# Fitting an antibody Fv to the loops of UniProt O27280

The surface of interest on the target, UniProt O27280, is mostly loop, mixing charged and hydrophobic side chains, with a short stretch of helix alongside. All structures and outcomes here are predictions, with no experimental measurements behind them.

Target sequence: MDSMNVPEVLEIKRIVEESESVKTFIFSWDFRREVRPGQFVMVWDFRDEKPMSVSLIDPVRSEIGISIRRVGEFTDRVHGLSEGDLLGIRGPYGRGFELMGRDILLVGGGIGMAPLAALADEATARGMRVDALVAARTADELLFLDRLEAAGVNISTCTDDGSCGFKGFAHERLLTLEENHDMAAVCGPEPMMFQVMRILDERDVPAQLSLERYMKCAVGICGQCCLDDTGFRVCAEGPVFWSQELSRVREFGRYRRDPAGRRVPW

Starting Fv: VH: QVQLQQSGPGLVKPSQTLSLTCAISGDSVSSDSAAWNWIRQSPSRGLEWLGRTYYTSKWYDDYAVSVKSRITINPDTSKNQFSLQLNSVTPEDTAVYYCAREYPGDLYGMDVWGQGTLVTVSS VL: QSVLTQPPSASGTPGQRVTISCSGSSSNIGSYYVYWYQQLPGTAPKLLIYGNNQRPSGVPDRFSGSKSGTSASLAITGLQAEDEADYYCQSYDSSLSGYVFGGGTKLTVL

Co-folded model of the target and the binder:
């Protein structure tokens, strides 16, 4: 099978425990196949299949990494696996982040730092200056700090409870940061991304935001990942969108839809 | 400074075996960060990838489907070179043959090429 | 027929911008990195662009690559007489399980 739409069964080469609830699963990867930061893969545990962002892209070691937060039955089963165990991977899918200019701001909340960590590696390899605002509820949930520091990224932290860095929300910390970036990349809880997008738009900083929606096919056929108002499919036209694309979407930051299509508040 | 120097006969009769050698200086044929390729070029087919050999934990070969039944690429670690053998040649195998180093881990593609060897298949 | 389709020729005058296209499919350019090679008459190809849009050391920044969907493009700005050469795109094709090249574009500097 030569199509990227068929899962390839891969051995887990290494597992990194990023926090109590987040593990990075590392696989060998043939980098003749393109992988871009912000793209996602469908992870198959031989029972179910879920979208996960790529968090490590290392062509020198021929490795990719996929960071997974334990949040339910599927992720509990995957967290129970060991090095040498097998997972199915299909993809990558979706539109990744585009880099521009010389100075980039990353704003990540929780597991949303995973695709931004991959982007940080690419940006620093290109010689860009990278500032990262890493947000979480508490200090123990701040992700990738050592990796970002080793890459030469300038890190600011914020936690809801103040246990590390600025006490408060990511958008509140952002108001206290310098405004002179060429672009921003944002990923995290959708309410956080909405508030961050508004600030960046007011500052005229071009921003790209990575969205999460329910996915079934991952190739744009079933329509389960569509956004209201525009019909954009997160799996095909996204998951990364420019802020001006999202400004036309009333749904963004205000409500979501359950699998039955009902509006549910964030 | 990595250089690739090709050698081998420029005339081969139909049905015989085409055999070329690529000597490597400034790198090792057994480098685990490189792959060693053969490519040919003709007016009728343009550039055509033939195959590669590379070492990780053991030697691996990848061959183009069009020549897979006739091609062998062999590394020689003692001489720091790699060879091309193409069996049962026809005039359609007339081309300029190149060897090339590939750095797949760094995504550099084929960054060093040999000088090229014109091989004519004729009676 | 080449798996990757390039125009057979292109031309421009010194100082102009010229683009060379490379059209493929989801089994190659749509899923795999694109490379560009420059070939001067009587010489071996030389790597010009790797990883869709990156330049090796020593390649001037007036050469750039881009990719959209199943198509790739090489752009040359500030065209110079020495840019007269053949240009080839290259990718991997999963259905052929191997590297594939475009048919080449002969660039003439008028």
């Amino acid at each position: 099978m030569d199509s990227m739409n068929v899962p390839e069964v891969l051995e887990i080469k290494r597992i990194v425990e990023e926090s109590e609830s987040v593990k990075t699963f590392i696989f060998s990867w043939d980098f003749r196949r393109e992988v871009r930061p912000g793209q996602f893969v469908m992870v198959w545990d031989f029972r179910d299949e879920k979208p996960m962002s790529v968090s490590l892209i290392d062509p020198v070691r021929s490795e990719i990494g996929i960071s997974i937060r334990r949040v339910g039955e599927f992720t509990d089963r995957v967290h129970g696996l060991s090095e040498g165990d097998l997972l199915g991977i299909r993809g990558p899918y979706g539109r990744g982040f585009e880099l521009m200019g010389r100075d980039i701001l990353l704003v990540g909340g929780g597991i949303g730092m995973a695709p931004l960590a991959a982007l940080a590696d690419e940006a620093t390899a290109r010689g860009m200056r990278v500032d990262a605002l890493v947000a979480a509820r508490t200090a123990d949930e701040l992700l990738f700090l050592d990796r970002l520091e080793a890459a030469g990224v300038n890190i600011s932290t914020c936690t809801d409870d103040g246990s590390c860095g600025f006490k408060g929300f990511a958008h509140e910390r952002l108001l206290t940061l310098e405004e002179n970036h060429d672009m921003a990349a944002v990923c995290g809880p959708e309410p956080m991304m909405f508030q961050v997008m508004r600030i960046l738009d007011e500052r005229d900083v071009p921003a790209q935001l990575s969205l999460e929606r329910y996915m079934k096919c991952a190739v744009g056929i079933c329509g389960q990942c569509c956004l209201d108002d525009t019909g954009f499919r997160v799996c095909a036209e996204g998951p990364v969108f420019w802020s001006q694309e999202l400004s036309r979407v009333r749904e963004f930051g205000r409500y979501r839809r359950d699998p039955a299509g009902r509006r549910v508040p964030w | 400074q990595v250089q690739l120097q090709q050698s081998g006969p420029g005339l081969v009769k139909p049905s015989q075996t085409l055999s070329l050698t690529c000597a490597i200086s400034g790198d090792s044929v057994s480098s685990d960060s490189a792959a060693w390729n053969w490519i040919r070029q003709s007016p009728s087919r343009g550039l055509e990838w033939l195959g590669r050999t590379y070492y990780t934990s053991k030697w691996y070969d990848d061959y183009a489907v069009s020549v897979k039944s006739r091609i062998t690429i062999n590394p020689d670690t003692s001489k720091n070179q790699f060879s091309l053998q193409l069996n049962s040649v026809t005039p359609e195998d007339t081309a300029v043959y190149y060897c090339a180093r590939e750095y797949p881990g760094d995504l550099y593609g084929m960054d060093v090429w040999g000088q090229g060897t014109l091989v004519t298949v004729s009676s | 027929q080449s798996v990757l389709t390039q125009p057979p020729s292109a031309s421009g005058t010194p100082g102009q911008r010229v683009t060379i296209s490379c059209s493929g499919s989801s089994s190659n350019i749509g899923s795999y990195y694109v490379y560009w090679y420059q070939q001067l008459p009587g010489t071996a190809p030389k790597l010009l662009i790797y990883g869709n849009n990156q330049r090796p050391s020593g390649v001037p920044d007036r050469f750039s690559g881009s990719k959209s969907g199943t198509s790739a493009s090489l752009a040359i700005t500030g065209l110079q007489a020495e840019d007269e050469a053949d240009y080839y795109c290259q990718s991997y094709d999963s259905s052929l399980s191997g590297y594939v090249f475009g048919g080449g574009t002969k660039l003439t500097v008028l």

H: and L: mark the binder's heavy and light chains, each numbered sequentially. Unprefixed residues belong to the target.

## CDR-L2 and the heavy framework

The first variant tries L:N52R with L:S97N, and predicted binding stays equally poor. Neither the starting Fv nor this version, with extra positive charge in CDR-L2 and an amide in CDR-L3, docks convincingly. Neither replacement is kept.

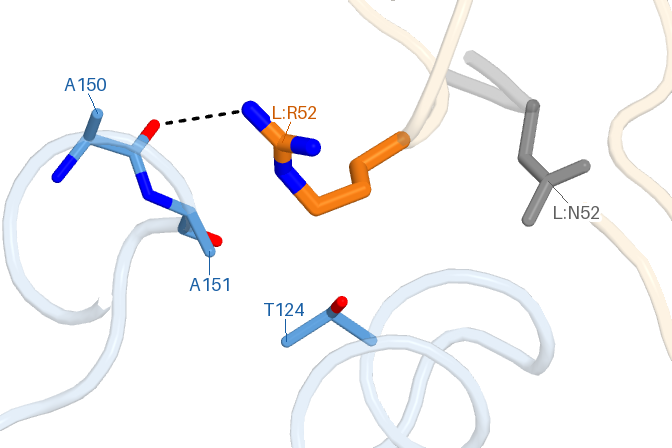
L:N52R near Thr124, Ala150 and Ala151, with the old binder overlaid on the new pose (old side chain gray, new orange, target blue). Only one of the repeated predictions is pictured each time, with dashes for its possible hydrogen bonds; a bond that most other predictions lack is treated as absent in the text.

The H:D62E, L:Q54R variant is expected to bind far better. A defined pose emerges, with framework residue H:Glu62 forming a salt bridge to Arg32, plausibly because glutamate reaches farther than aspartate. L:Arg54 sits near the similarly charged Arg126, which offers no obvious benefit. Their effects cannot be separated, and both carry forward.

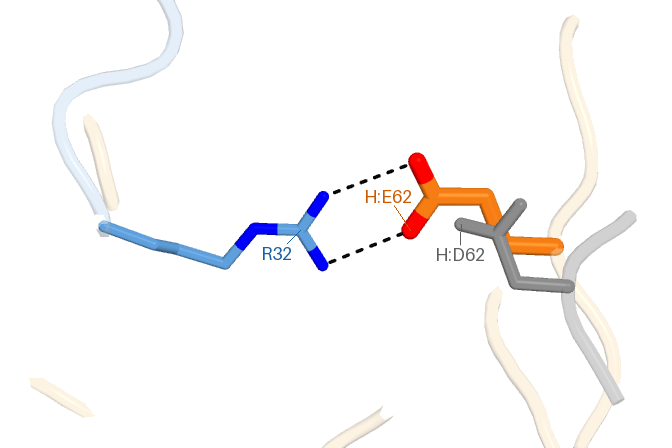
H:D62E beside Arg32.

## The CDR-L1 contacts

Combining H:R52Q, H:D106N, L:S26H and L:S31H puts modelled binding far below the best design so far. Previously, L:Ser26 hydrogen-bonds to Asp2, while L:Ser31 rests against Met4 and pairs backbones with Glu34. H:Arg52 lies near Arg32, and H:Asp106 grazes Pro59 and Val60. Afterwards, no reliable pose remains. The histidines may fit the serine sites poorly, though any of the four replacements could be responsible.

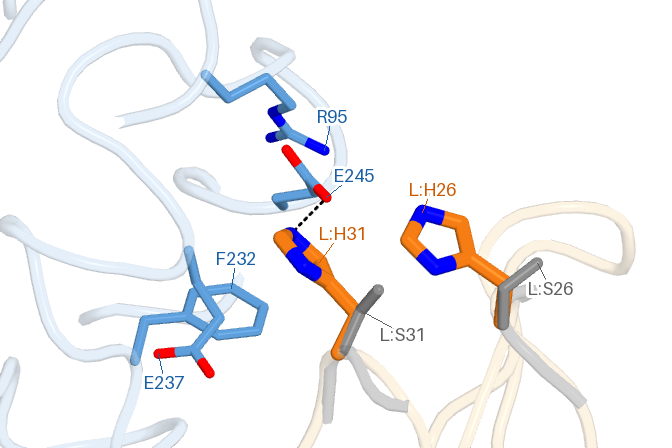
L:S31H and L:S26H with Arg95, Phe232, Glu237 and Glu245, the old binder overlaid on the new pose.

With L:Y33H, L:R54Q and L:Y92I, predicted affinity falls sharply. The pose again becomes uncertain. Before the change, L:Tyr33 lies against Phe31, Arg33 and Glu34 and hydrogen-bonds to the backbones of Arg32 and Val35, while L:Tyr92 leans on Arg32. Losing both tyrosines probably outweighs any relief from removing the charge near Arg126.

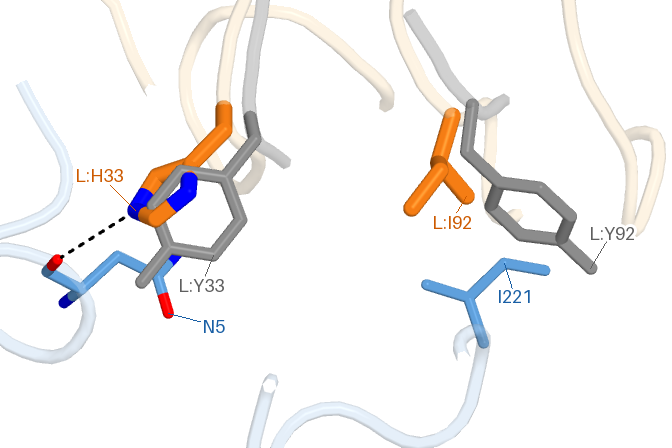
L:Y33H and L:Y92I with Asn5 and Ile221, the old binder overlaid on the new pose.

## CDR-H3 and the surroundings of Arg32

The complex bearing H:D61N, H:E62D, H:L107Y and L:R54W is predicted to be tighter. H:Tyr107 keeps the leucine's contacts with Phe31 and Pro59, and H:Tyr108 now settles onto Pro59 and Val60. L:Trp54 trades a like-charge pairing for packing against Ala125 and Arg126. Position H:61 makes no lasting contact either way.

The added packing seems to cover several costs: H:Asp62 loses the salt bridge, H:Gly105 loses a backbone hydrogen bond to Val60, and H:Asp106 approaches the acidic Asp30. All four replacements carry forward.

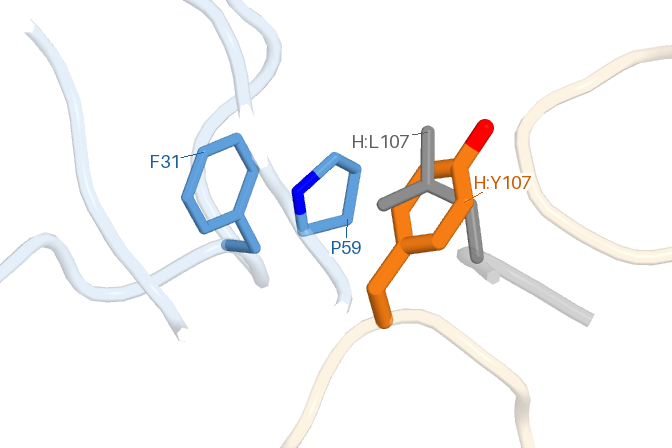
H:L107Y with Phe31 and Pro59.

Next come H:Y108F, L:S31H and L:Y92D, and modelled binding drops steeply. H:Phe108 retains Pro59 and Val60, L:His31 adds contact with Met4, and L:Asp92 gains a salt bridge to Arg32. However, H:Tyr107 leaves Phe31, and L:Tyr33 loses its backbone bond to Arg32. The new contacts apparently cannot make up for a poorer grip on this loop.

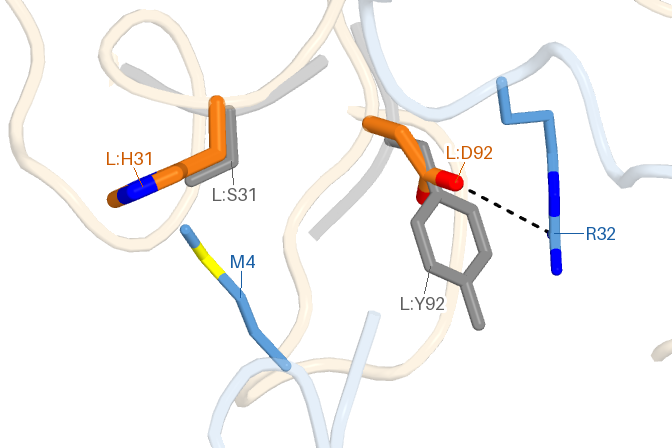
L:S31H and L:Y92D with Met4 and Arg32.

## The helix facing CDR-L2

The L:N53E, L:W54R variant is expected to bind far less well. L:Glu53 turns a hydrogen bond with Arg126 into a salt bridge, but also approaches the negative Glu122. L:Arg54 only brushes Ala125, the pose shifts, and H:Tyr107 loses Phe31. Repulsion and lost packing may both contribute.

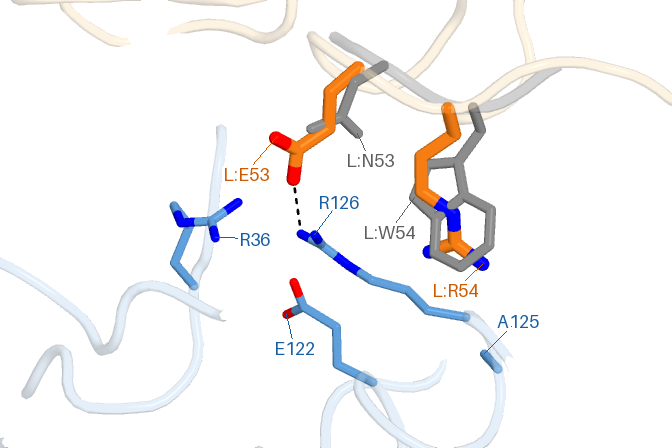
L:W54R and L:N53E with Arg36, Glu122, Ala125 and Arg126.

Prediction places H:G105R with L:W54R probably below the best design so far. Position H:105 swaps a glancing contact with Ser62 for equally faint ones with Pro59 and Val60, both of which H:Tyr108 loses. L:Arg54 puts positive charge near Arg126 in place of tryptophan packing, and the L:Asn53 hydrogen bond disappears.

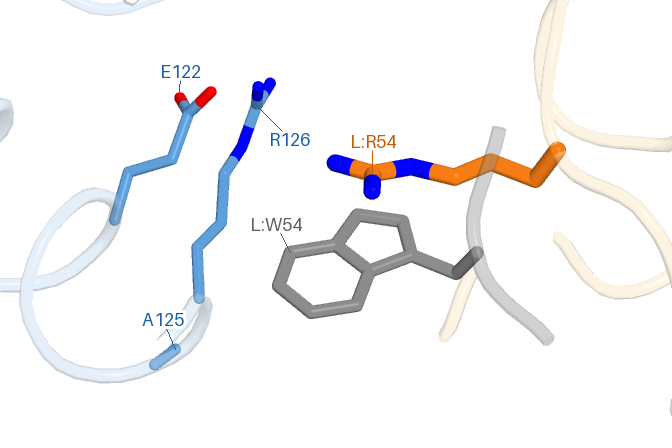
L:W54R with Glu122, Ala125 and Arg126.

For H:G105R with L:W54Q, computed affinity probably decreases too. L:Gln54 scarcely reaches Arg126, H:Arg105 skims Pro59, and H:Tyr108 again leaves Pro59 and Val60. Since glutamine is neutral, lost packing is a likelier shared explanation than repulsion at L:54.

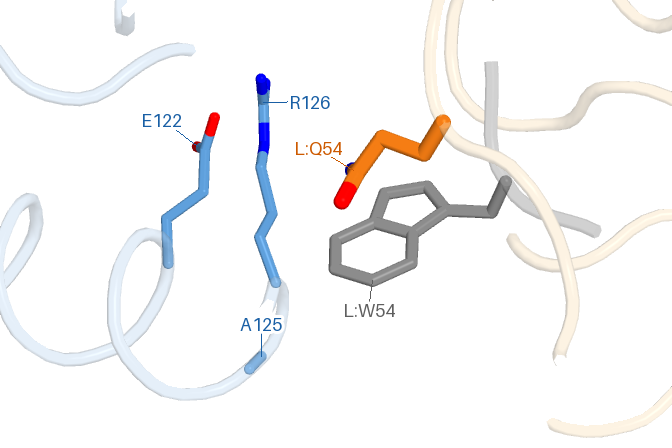
L:W54Q with Glu122, Ala125 and Arg126.

The complex with L:N53Y, L:W54E and L:Y92D is predicted to be looser. L:Tyr53 lies against Glu122 and Arg126 without the old hydrogen bond, and L:Glu54 finds no stable partner. L:Asp92 again bridges to Arg32, and again the H:Tyr107 contact with Phe31 and the L:Tyr33 backbone bond to Arg32 vanish. That repetition suggests L:Tyr92 helps organize the centre of the interface.

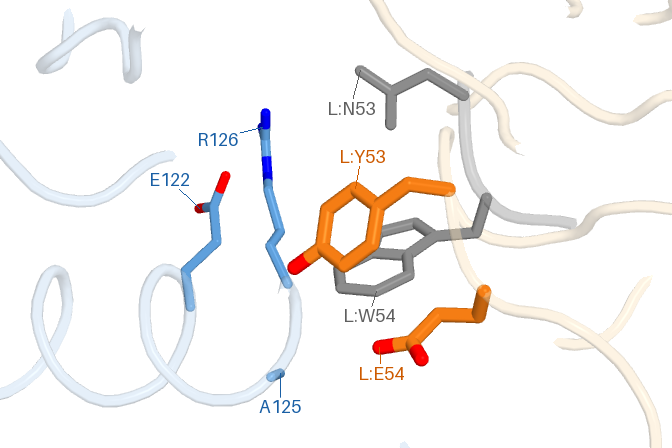
L:N53Y and L:W54E with Glu122, Ala125 and Arg126.

Put H:D62E, H:G105R, L:N53D, L:W54R and L:S94Y together, and modelled binding rises greatly. H:Glu62 restores the Arg32 salt bridge. L:Asp53 pairs with Arg126 without the close approach to Glu122 seen with the longer glutamate. L:Arg54 hydrogen-bonds to the Ala125 backbone and lies along Arg126, its charge perhaps offset by L:Asp53.

Where serine has no lasting contact, L:Tyr94 covers Ser3 and Met4 and hydrogen-bonds to Ser3. H:Arg105 has no steady partner, and H:Asp106 takes over the Phe31 contact from H:Tyr107. No single replacement can claim the gain, and all five carry forward.

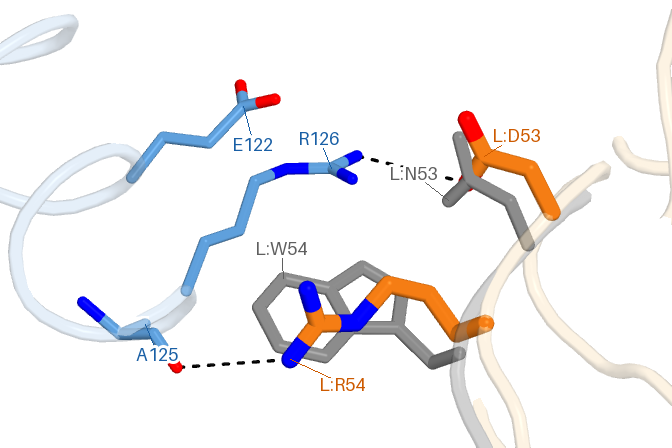
L:W54R and L:N53D with Glu122, Ala125 and Arg126.

## CDR-L3 and the target's N-terminus

The H:A35Y, L:Y94N variant is expected to bind much more weakly. L:Asn94 keeps the Ser3 hydrogen bond but loses the ring's packing, and H:Asp106 no longer rests against Phe31 and Arg32. Neither residue at H:35 steadily touches the target, so any effect of the added bulk is presumably indirect.

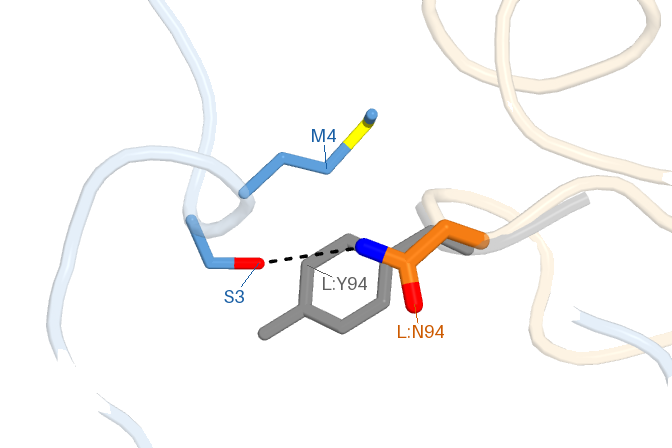
L:Y94N with Ser3 and Met4.

Prediction puts L:G51E with L:Y94N far below the best design so far. L:Asn94 again retains only the hydrogen bond, while H:Asp106 loses Phe31 and H:Tyr108 loses Val60. L:Glu51, like the glycine, has no stable target contact, but may disturb the neighbouring loops.

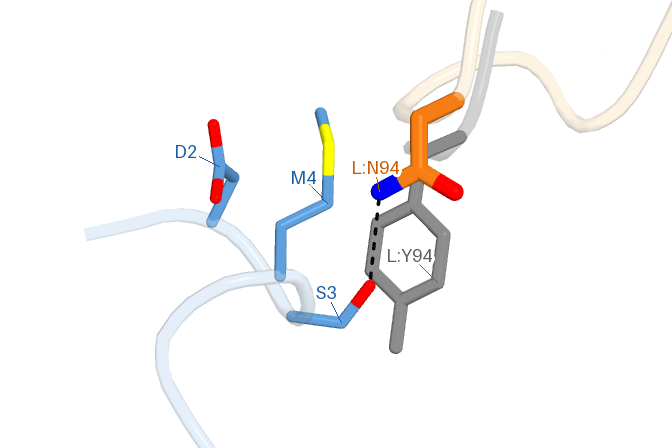
L:Y94N with Asp2, Ser3 and Met4.

With H:P104H and L:Y94N, predicted affinity decreases slightly. L:Asn94 merely grazes Ser3, and H:His104 gains contact with Val60 as H:Tyr108 loses it. Either the histidine partly compensates, or the two larger drops owe much to the accompanying replacements. The contacts do not settle which.

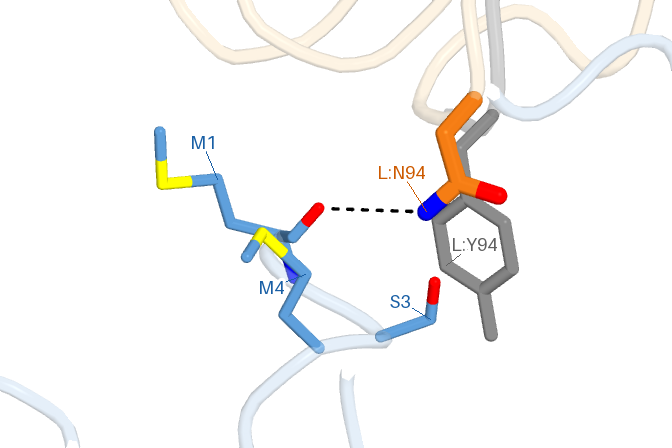
L:Y94N with Met1, Ser3 and Met4.

## The whole interface

The best design overall carries H:D61N, H:D62E, H:G105R, H:L107Y, L:N53D, L:Q54R and L:S94Y. It has a confidently modelled interface and is predicted to bind far better than the starting Fv.

Final sequence: VH: QVQLQQSGPGLVKPSQTLSLTCAISGDSVSSDSAAWNWIRQSPSRGLEWLGRTYYTSKWYNEYAVSVKSRITINPDTSKNQFSLQLNSVTPEDTAVYYCAREYPRDYYGMDVWGQGTLVTVSS VL: QSVLTQPPSASGTPGQRVTISCSGSSSNIGSYYVYWYQQLPGTAPKLLIYGNDRRPSGVPDRFSGSKSGTSASLAITGLQAEDEADYYCQSYDYSLSGYVFGGGTKLTVL

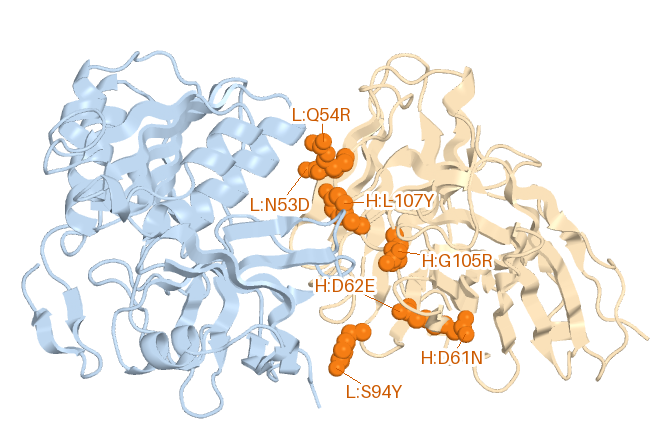
The final complex, with the target pale blue, the binder pale orange and side chains that differ from the start as orange spheres.

The predictions favor surrounding Arg32 with acids at H:62 and H:106 and tyrosines at L:32, L:33, L:92 and L:99. Nearby, Glu34 is held by L:Asn52, L:Lys67 and the backbone of L:Ser31. They also favor aromatic cover on either side: H:Tyr107 and H:Tyr108 over the Pro59–Val60 patch, and L:Tyr94 over Ser3 and Met4. At the helix, the preferred arrangement is a short acid at L:53 beside an L:54 side chain large enough to lie against Arg126.

On evidence from combined replacements, the predictions argue against giving up the tyrosines at L:33, L:92 or L:94, even for a new salt bridge at L:92. They likewise discourage extending an acid toward Glu122 or adding bulk at L:31, L:51 or H:35.